# Substitutions in a nanobody against bacterial phosphoglycerate mutase

The target is a bacterial phosphoglycerate mutase.

Target sequence: MLRSRTPFIPALASLALCGGQALAQDTASVAALVDALQSGGHILYVRHAMTETDYADQVAAKLGDCATQRVLSEAGWQQAKAIGAAISALEIPVGDVVSSEYCRAWQTADLAFGRYRQDAALNFAPAEDYTQSDLDMMSANVATVMTQIPQDGNLVIVGHDDPFEAATGIYPEPQGVAYVIAPRDDGFTVLGRIGPDDWPAS

Starting nanobody, numbered sequentially: QVQLQESGGGLVQPGGSLRLSCAASGSSISDYYTGWYRQAPGKQRELVAAIMSGGRKAYADSVKGRFTISRDNAKNTVYLQMNSLKPEDTAVYYCTAMDLLFSPAYWGQGTQVTVSS

Predicted starting complex, target first:
């Protein structure tokens, strides 16, 4: 999908990305992204860790009832813990940790960071196919969170693929991938991504 | 570079159906987000339908339930099945290929759909 397009994902800048900001930027190296995160004041958007792949729950899932939802796999548990351990070992300052209300998201946050709060704004729309209204809502909600300037450390968001894609036009793959985002007065800039296996050793 | 060619437009009565096709050449459509936009006289071009990366589909609110987007990678073709057509669906319909979702990079020439009694 993204692999079958250009080999580079141009970073498109602004809150209006869903409206078509035309600027393409080179993505920063992992080392530069880690440096930015170590300084604080950034946002780290993490797509939840690996799940079992044998069913879809887009409509059947019930908030507050993990038994109805697609679960993290054992590898996903280990991935979430490894991401958290890497961030800690790199001494990246973590401020607030915010997840969607879906179990795979807050469980990823819990396994990685040991703390989180839930925010319905980070949920995907519970529909098999979206309307423009669904996409506008998800985009606006994610963009609102990604324009907040962190007061302490970095803001960590643990969310889903569809809301991120609606807000940025970028499909975040694989599960566990993290995007580094700089908030701005009039929006946000996507600085680049760190794959779940690409965190440097300390 | 991908080149896109629409077909299947025409005149149809309200309540009727049409199927638009968009044949791609030069590149595989699997390398792009694909979608349909339309432009009615005096209006700006607007999204009708798109296929997102996870295979999930997006539709304009006014067409959901009536229109279906699909893609056949083997034939390198994108389709728009339009059922229960209304006069307000009258427009030029454009196929598009996008490097980023909702950022069209390549357009077809358009095909006219007219819904009139």
């Amino acid at each position: 999908m993204l692999r079958s397009r250009t080999p580079f994902i141009p970073a498109l800048a602004s809150l209006a990305l869903c409206g078509g900001q035309a600027l393409a930027q080179d993505t920063a190296s992992v080392a530069a992204l880690v440096d930015a995160l170590q300084s604080g004041g950034h946002i780290l958007y993490v797509r939840h860790a690996m799940t079992e792949t044998d069913y879809a729950d887009q409509v059947a899932a019930k908030l507050g009832d993990c038994a109805t939802q697609r679960v993290l796999s054992e590898a996903g548990w280990q991935q979430a813990k490894a991401i958290g351990a890497a961030i800690s070992a790199l001494e990246i300052p973590v401020g607030d940790v915010v997840s969607s209300e879906y179990c795979r998201a807050w469980q990823t946050a819990d396994l990685a960071f040991g703390r989180y709060r839930q925010d319905a704004a980070l949920n995907f729309a519970p529909a098999e196919d979206y309307t423009q209204s669904d996409l506008d809502m998800m985009s606006a909600n994610v963009a609102t969170v990604m324009t907040q300037i962190p007061q302490d450390g970095n803001l960590v968001i643990v969310g889903h693929d569809d809301p991120f894609e609606a807000a940025t036009g970028i499909y975040p793959e694989p599960q566990g991938v993290a995007y580094v985002i700089a908030p701005r007065d009039d929006g946000f800039t996507v600085l680049g991504r760190i794959g779940p296996d690409d965190w440097p050793a300390s | 570079q991908v080149q896109l060619q629409e077909s299947g437009g025409g005149l149809v009565q309200p309540g009727g159906s049409l199927r638009l096709s968009c044949a791609a050449s030069g590149s595989s459509i699997s390398d792009y987000y694909t979608g349909w936009y339309r432009q009615a006289p005096g209006k700006q071009r607007e999204l009708v339908a798109a296929i997102m990366s996870g295979g999930r589909k997006a539709y304009a609110d006014s067409v959901k339930g009536r229109f279906t987007i699909s893609r056949d990678n083997a034939k390198n073709t994108v389709y728009l099945q339009m059922n229960s057509l209304k006069p307000e669906d009258t427009a030029v319909y454009y196929c598009t290929a996008m490097d980023l979702l909702f950022s069209p990079a390549y357009w077809g020439q358009g095909t006219q759909v007219t819904v009139s009694s």

All structures and binding effects here are computed predictions, and experiments might show otherwise.

## 1. G54L/R56N/D99E

G54L/R56N/D99E is predicted to bind far more weakly than the starting nanobody, which serves as the reference until a mutant improves on it. In the reference, R56 of CDR2 forms a salt bridge with target D162, hydrogen-bonds to target Q58 and the A127 and E128 backbone, and lies against target Y130. Asparagine, short and neutral, probably cannot sustain this network. The mutant has no reliable pose, however, and the other substitutions may contribute.

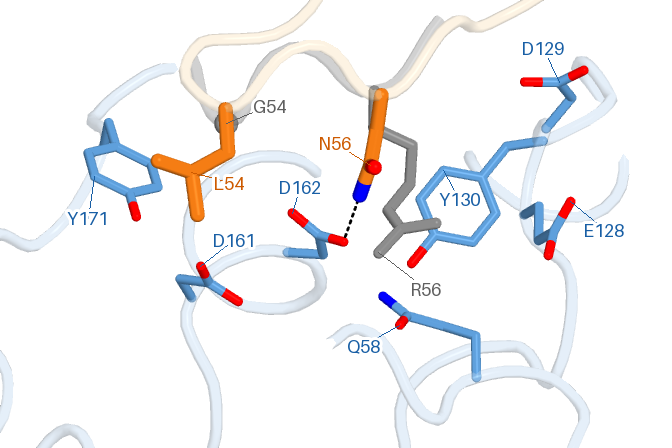
R56N and G54L near target Q58, Y130, D162 and Y171, with old side chains gray, new ones orange and target residues blue. Only one of the repeated predictions is pictured each time, with dashes for its possible hydrogen bonds; a bond that most other predictions lack is treated as absent in the text.

## 2. R56N/Y59R/D99E/L101I

R56N/Y59R/D99E/L101I is also predicted to bind much more weakly. Besides removing the charge at binder position 56, it replaces Y59 of CDR2, which rests on target D129, and L101 of CDR3, which rests on target E165. Its placement is uncertain, so the loss cannot be traced to one contact.

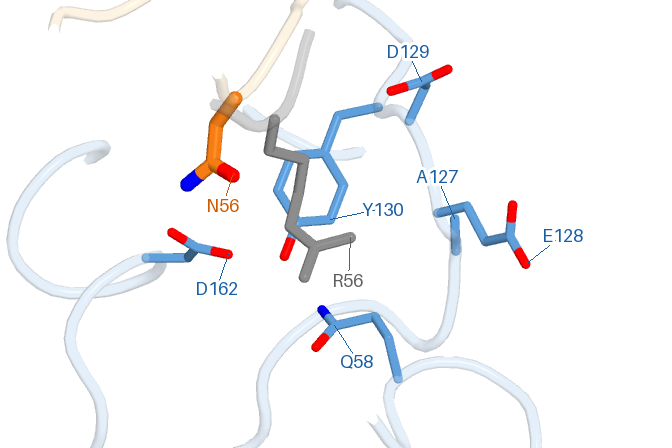
R56N, laid onto the reference pose, near target Q58, E128, Y130 and D162.

## 3. S30T/Y59F/L101P

Predicted binding is far weaker for S30T/Y59F/L101P. Binder L101 shares a backbone hydrogen bond with target G169, and proline, which lacks an amide hydrogen and constrains the loop, could disrupt it. Y59F only removes a hydroxyl, and S30 of CDR1 has no stable contact. Proline is thus a plausible cause, although no dependable structure confirms this.

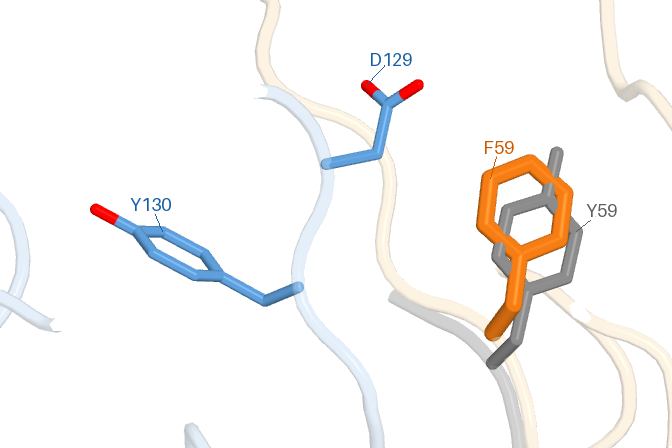
Y59F beside target D129 and Y130.

## 4. D31E/R56N/K57R/Y59F

D31E/R56N/K57R/Y59F is expected to bind much more weakly than the reference. Binder D31 has no steady partner, while K57 and Y59 hydrogen-bond to the target's D129–Q132 stretch through their backbones, which conservative replacements could preserve. Suspicion therefore falls on R56N, but the mutant cannot be placed reliably.

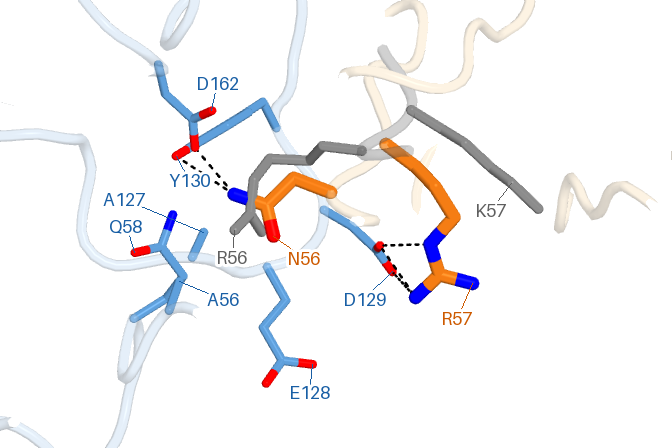
R56N and K57R near target Q58, D129, Y130 and D162.

## 5. Y32H/S53T/K57G/L101Y

With Y32H/S53T/K57G/L101Y, the nanobody is predicted to bind far more weakly. Glycine at binder position 57 may loosen the CDR2 backbone that pairs with target Y130. Threonine may disturb the hydrogen bond from binder S53 to target E165, and tyrosine may fit poorly where L101 meets that glutamate. Without a credible pose, these remain conjectures.

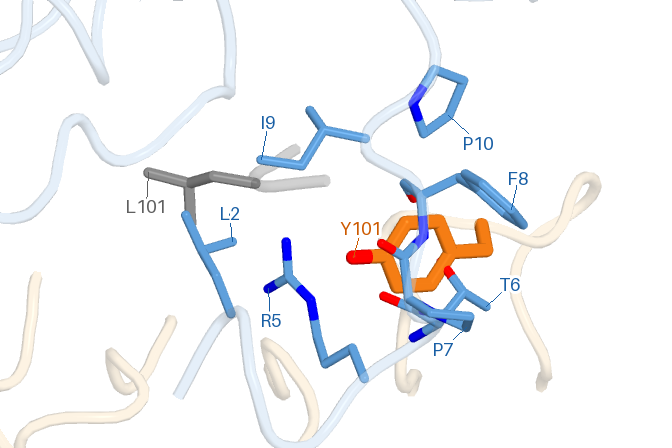
L101Y, superimposed on the reference pose, near target R5, F8, I9 and P10.

## 6. Y33I/R56K/L100V/L101F

Y33I/R56K/L100V/L101F is predicted to bind more weakly. In a shifted pose, binder K56 still hydrogen-bonds to the backbone of target A127 and E128, but loses the D162 salt bridge and the Q58 hydrogen bond. Positive charge alone apparently does not replace arginine's broad guanidinium group.

In CDR1, I33 touches target E165 but cannot hydrogen-bond to it as tyrosine does. In CDR3, F101 loses the packing on target E165 and the backbone bond to G169, while V100 remains peripheral. Binder A58 gains contact with target Y130, but hydrogen bonds from binder K57 to target D129 and from binder D61 to target S133 disappear.

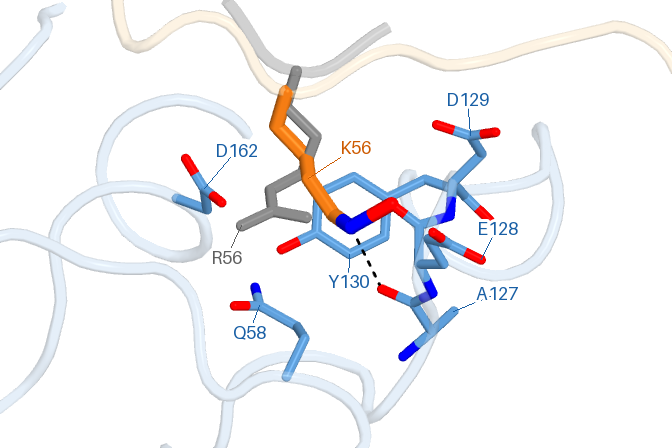
R56K among target Q58, A127, E128, Y130 and D162.

## 7. S30D/Y32S/A58P/L100F

Weaker binding is also predicted for S30D/Y32S/A58P/L100F. Binder A58 touches target L135 and sits between residues that pair with the target backbone, so proline could distort this segment. The two CDR1 positions lack stable contacts, and binder L100 only grazes the target. The mutant's own contacts are unresolved.

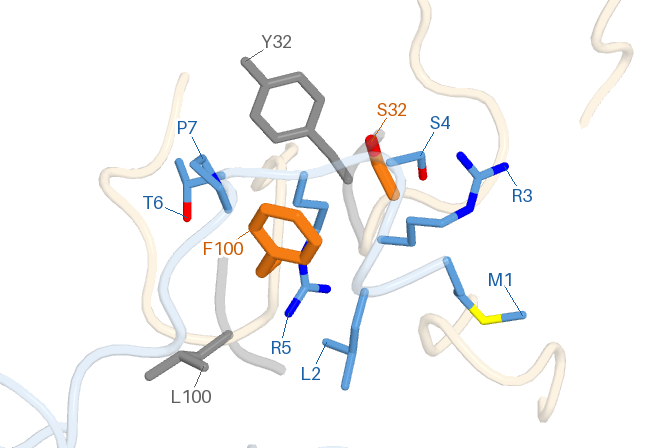
L100F and Y32S, laid onto the reference pose, near target residues M1 to P7.

## 8. S28T/M52L/A58L/L100E

S28T/M52L/A58L/L100E is predicted to bind far more weakly. In the reference, M52 and A58 of CDR2 both meet target L135, and M52 also meets target Y130. The leucines stay hydrophobic but may have the wrong shape, while E100 adds a charge near target G169 and I170. No trustworthy pose distinguishes these possibilities.

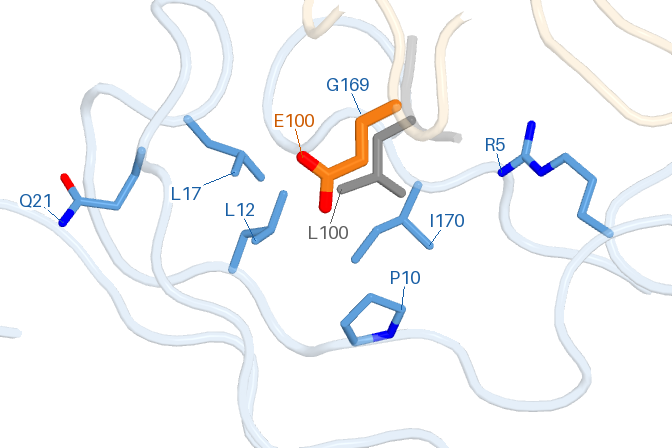
L100E, overlaid on the reference pose, near target R5, G169 and I170.

## 9. Y32G/R56K/A58E

Y32G/R56K/A58E binds much more weakly in the prediction. Glutamate at binder position 58 would put a charge against hydrophobic target L135, and K56 may again miss target D162. Glycine could also make CDR1 more flexible. The mutant's orientation is too uncertain to check these ideas.

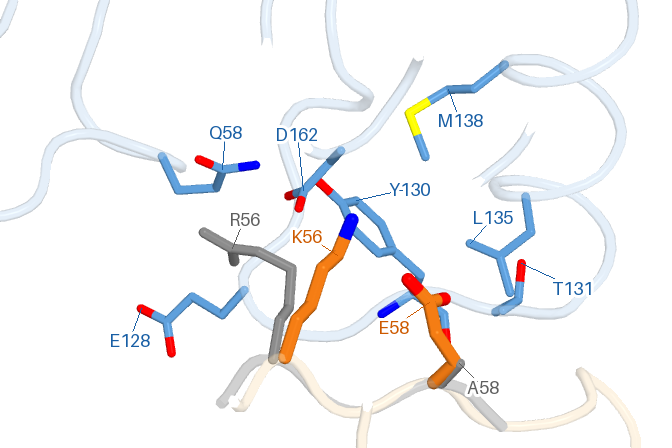
R56K and A58E, laid onto the reference pose, near target Y130, L135 and D162.

## 10. S30N/Y33F/L101F

The S30N/Y33F/L101F mutant is predicted to bind far more weakly. Y33F removes the hydroxyl that hydrogen-bonds to target E165, and L101F repeats a substitution that accompanies lost contacts in mutant 6. Both could weaken the hold on E165, although no clear binding mode emerges.

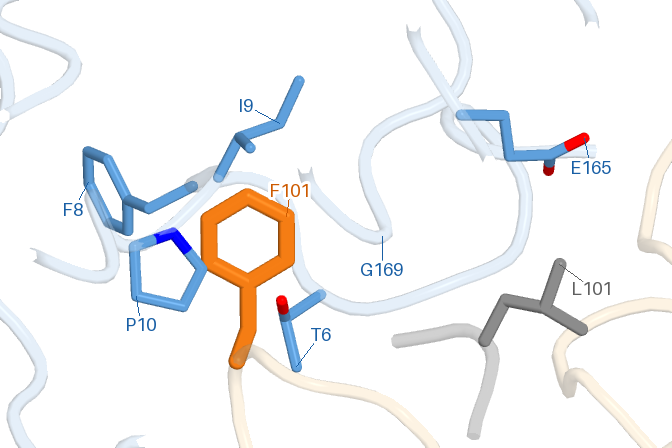
L101F, superimposed on the reference pose, near target F8, E165 and G169.

## 11. Y32H/R56L/D99T

For Y32H/R56L/D99T, computed binding is again much weaker. Leucine at binder position 56 can supply neither the salt bridge to target D162 nor arginine's side-chain hydrogen bonds. Binder Y32 and D99 make little contact in the reference, so R56L is the likeliest cause, though the mutant lacks a reliable pose.

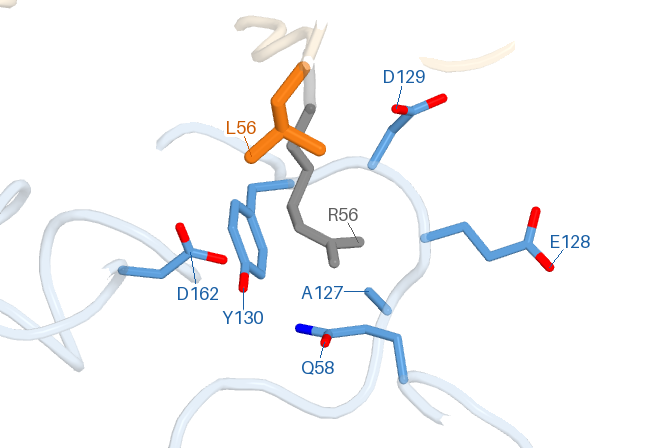
R56L, overlaid on the reference pose, near target Q58, Y130 and D162.

## 12. A58L/D99L/L100E/S103V

A58L/D99L/L100E/S103V is predicted to bind far more weakly. Its three CDR3 positions touch the target lightly or not at all in the reference, and the mutant cannot be positioned with confidence, so contacts explain little. It shares A58L/L100E with mutant 8, which casts doubt on that pair without separating its members.

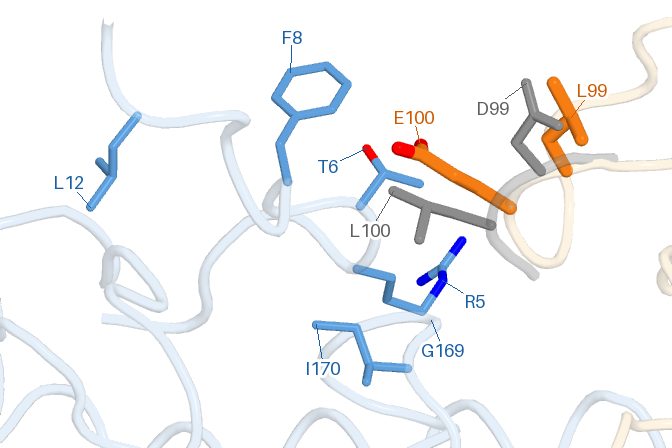
L100E and D99L near target R5, F8, G169 and I170.

## 13. G54F/K57F/Y59T

Much weaker binding is predicted for G54F/K57F/Y59T. All three substitutions lie in CDR2: F54 adds bulk near target Y171, and T59 removes the ring that lies against target D129. Changing binder positions 57 and 59 together may also unsettle their backbone pairing with the target, but the resulting geometry is unclear.

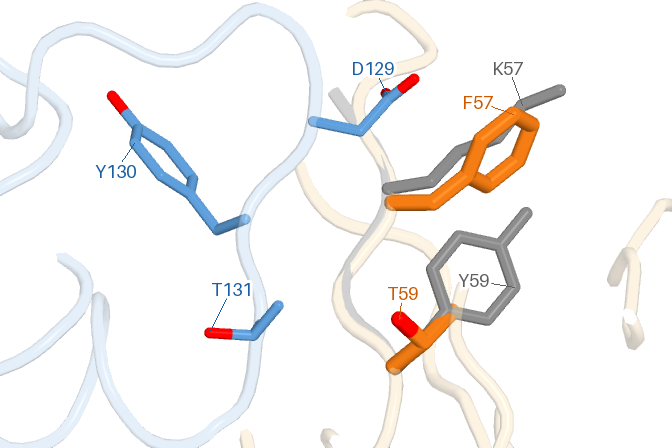
Y59T and K57F beside target D129, Y130 and T131.

## 14. D31Y/A58T/L100I

D31Y/A58T/L100I is expected to bind far more weakly. Threonine at binder position 58 brings a hydroxyl toward target L135, which may prefer a nonpolar neighbour. Binder D31 and L100 make little contact, and no dependable pose explains the size of the loss.

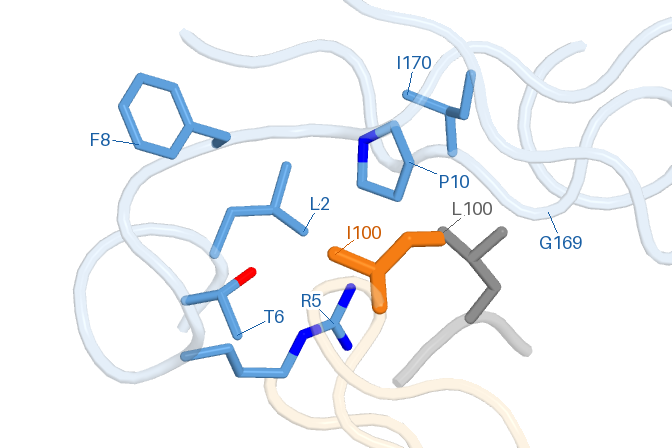
L100I, laid onto the reference pose, near target R5, G169 and I170.

## 15. M52R/A58I/D99E

M52R/A58I/D99E is predicted to bind more tightly, and all three substitutions pass into the new reference. Binder M52 lies against target Y130 and L135, whereas R52 forms salt bridges with target D162 and E165, complementing this acidic patch. Binder I58 keeps the contact with target L135 using a larger nonpolar side chain, and E99 has no steady partner.

The pose shifts: framework D61 gains a hydrogen bond to target T131, while those from binder S53 to target E165 and from binder K57 to target D129 are lost. The new salt bridges plausibly drive the gain, but no mutant isolates M52R.

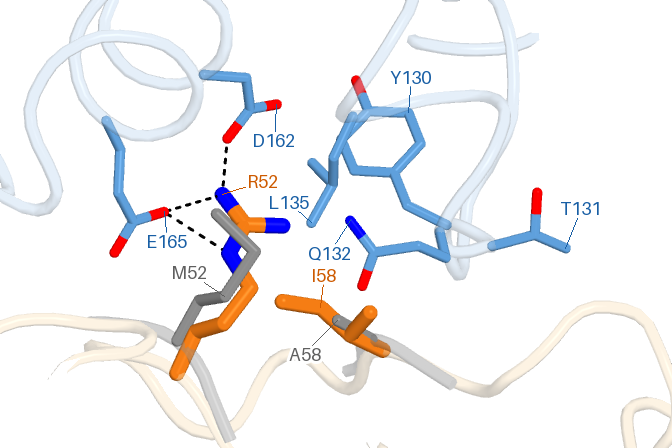
M52R and A58I near target Y130, L135, D162 and E165.

## 16. I29L/Y33W/L100I/A105D

Added to mutant 15, I29L/Y33W/L100I/A105D is predicted to bind more tightly still and becomes the reference. Binder W33 keeps both the packing and the hydrogen bond with target E165; unlike isoleucine or phenylalanine, tryptophan offers a donor on an aromatic ring. Binder I100 rests on target G169, as L100 does in mutant 15, while L29 and D105 have no stable target contacts. The pose shifts, but the substituted positions keep the same partners, so contacts do not explain the gain.

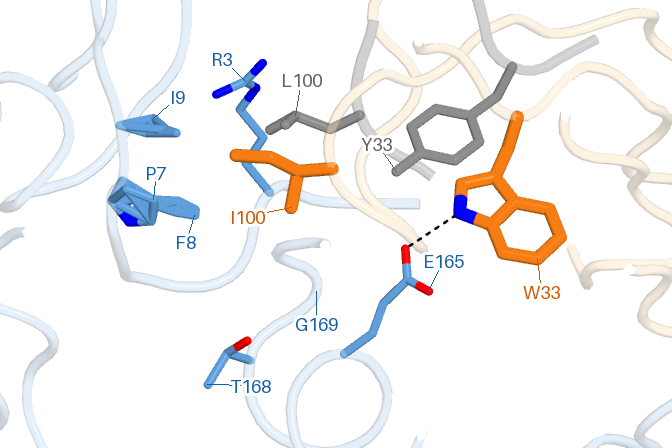
L100I and Y33W near target E165, T168 and G169.

## Final design and what the predictions favor

The best design carries I29L/Y33W/M52R/A58I/D99E/L100I/A105D and is predicted to bind far more tightly than the starting nanobody.

Final sequence: QVQLQESGGGLVQPGGSLRLSCAASGSSLSDYWTGWYRQAPGKQRELVAAIRSGGRKIYADSVKGRFTISRDNAKNTVYLQMNSLKPEDTAVYYCTAMEILFSPDYWGQGTQVTVSS

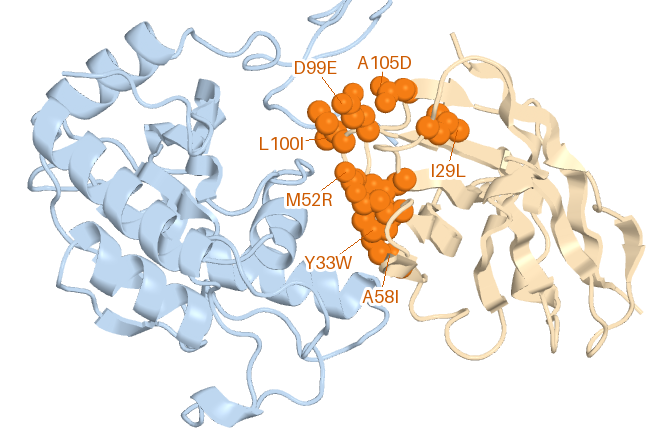
The final complex, with the target pale blue, the binder pale orange and side chains that differ from the start as orange spheres.

The predictions favor arginines at binder positions 52 and 56, facing target E165 and D162, and an aromatic hydrogen-bond donor at position 33, against E165. Nonpolar binder residues complete the site: I58 and F102 cover target L135, and I100 and L101 lie on target G169. Binder K57 and Y59 pair with the target backbone at Y130 and Q132, while framework D61 and K64 engage the target's T131–S133 segment.

Substitutions to avoid are those that accompany weaker predicted binding: replacing binder R56, K57, Y59 or L101, removing the donor at 33, placing glutamate at 100, or putting proline, threonine, glutamate or even leucine at 58. Because every mutant combines several substitutions, each preference is an inference. Overall, the predictions favor a binder that matches the target's acidic patch with arginine while preserving the backbone pairing and nonpolar contacts around it.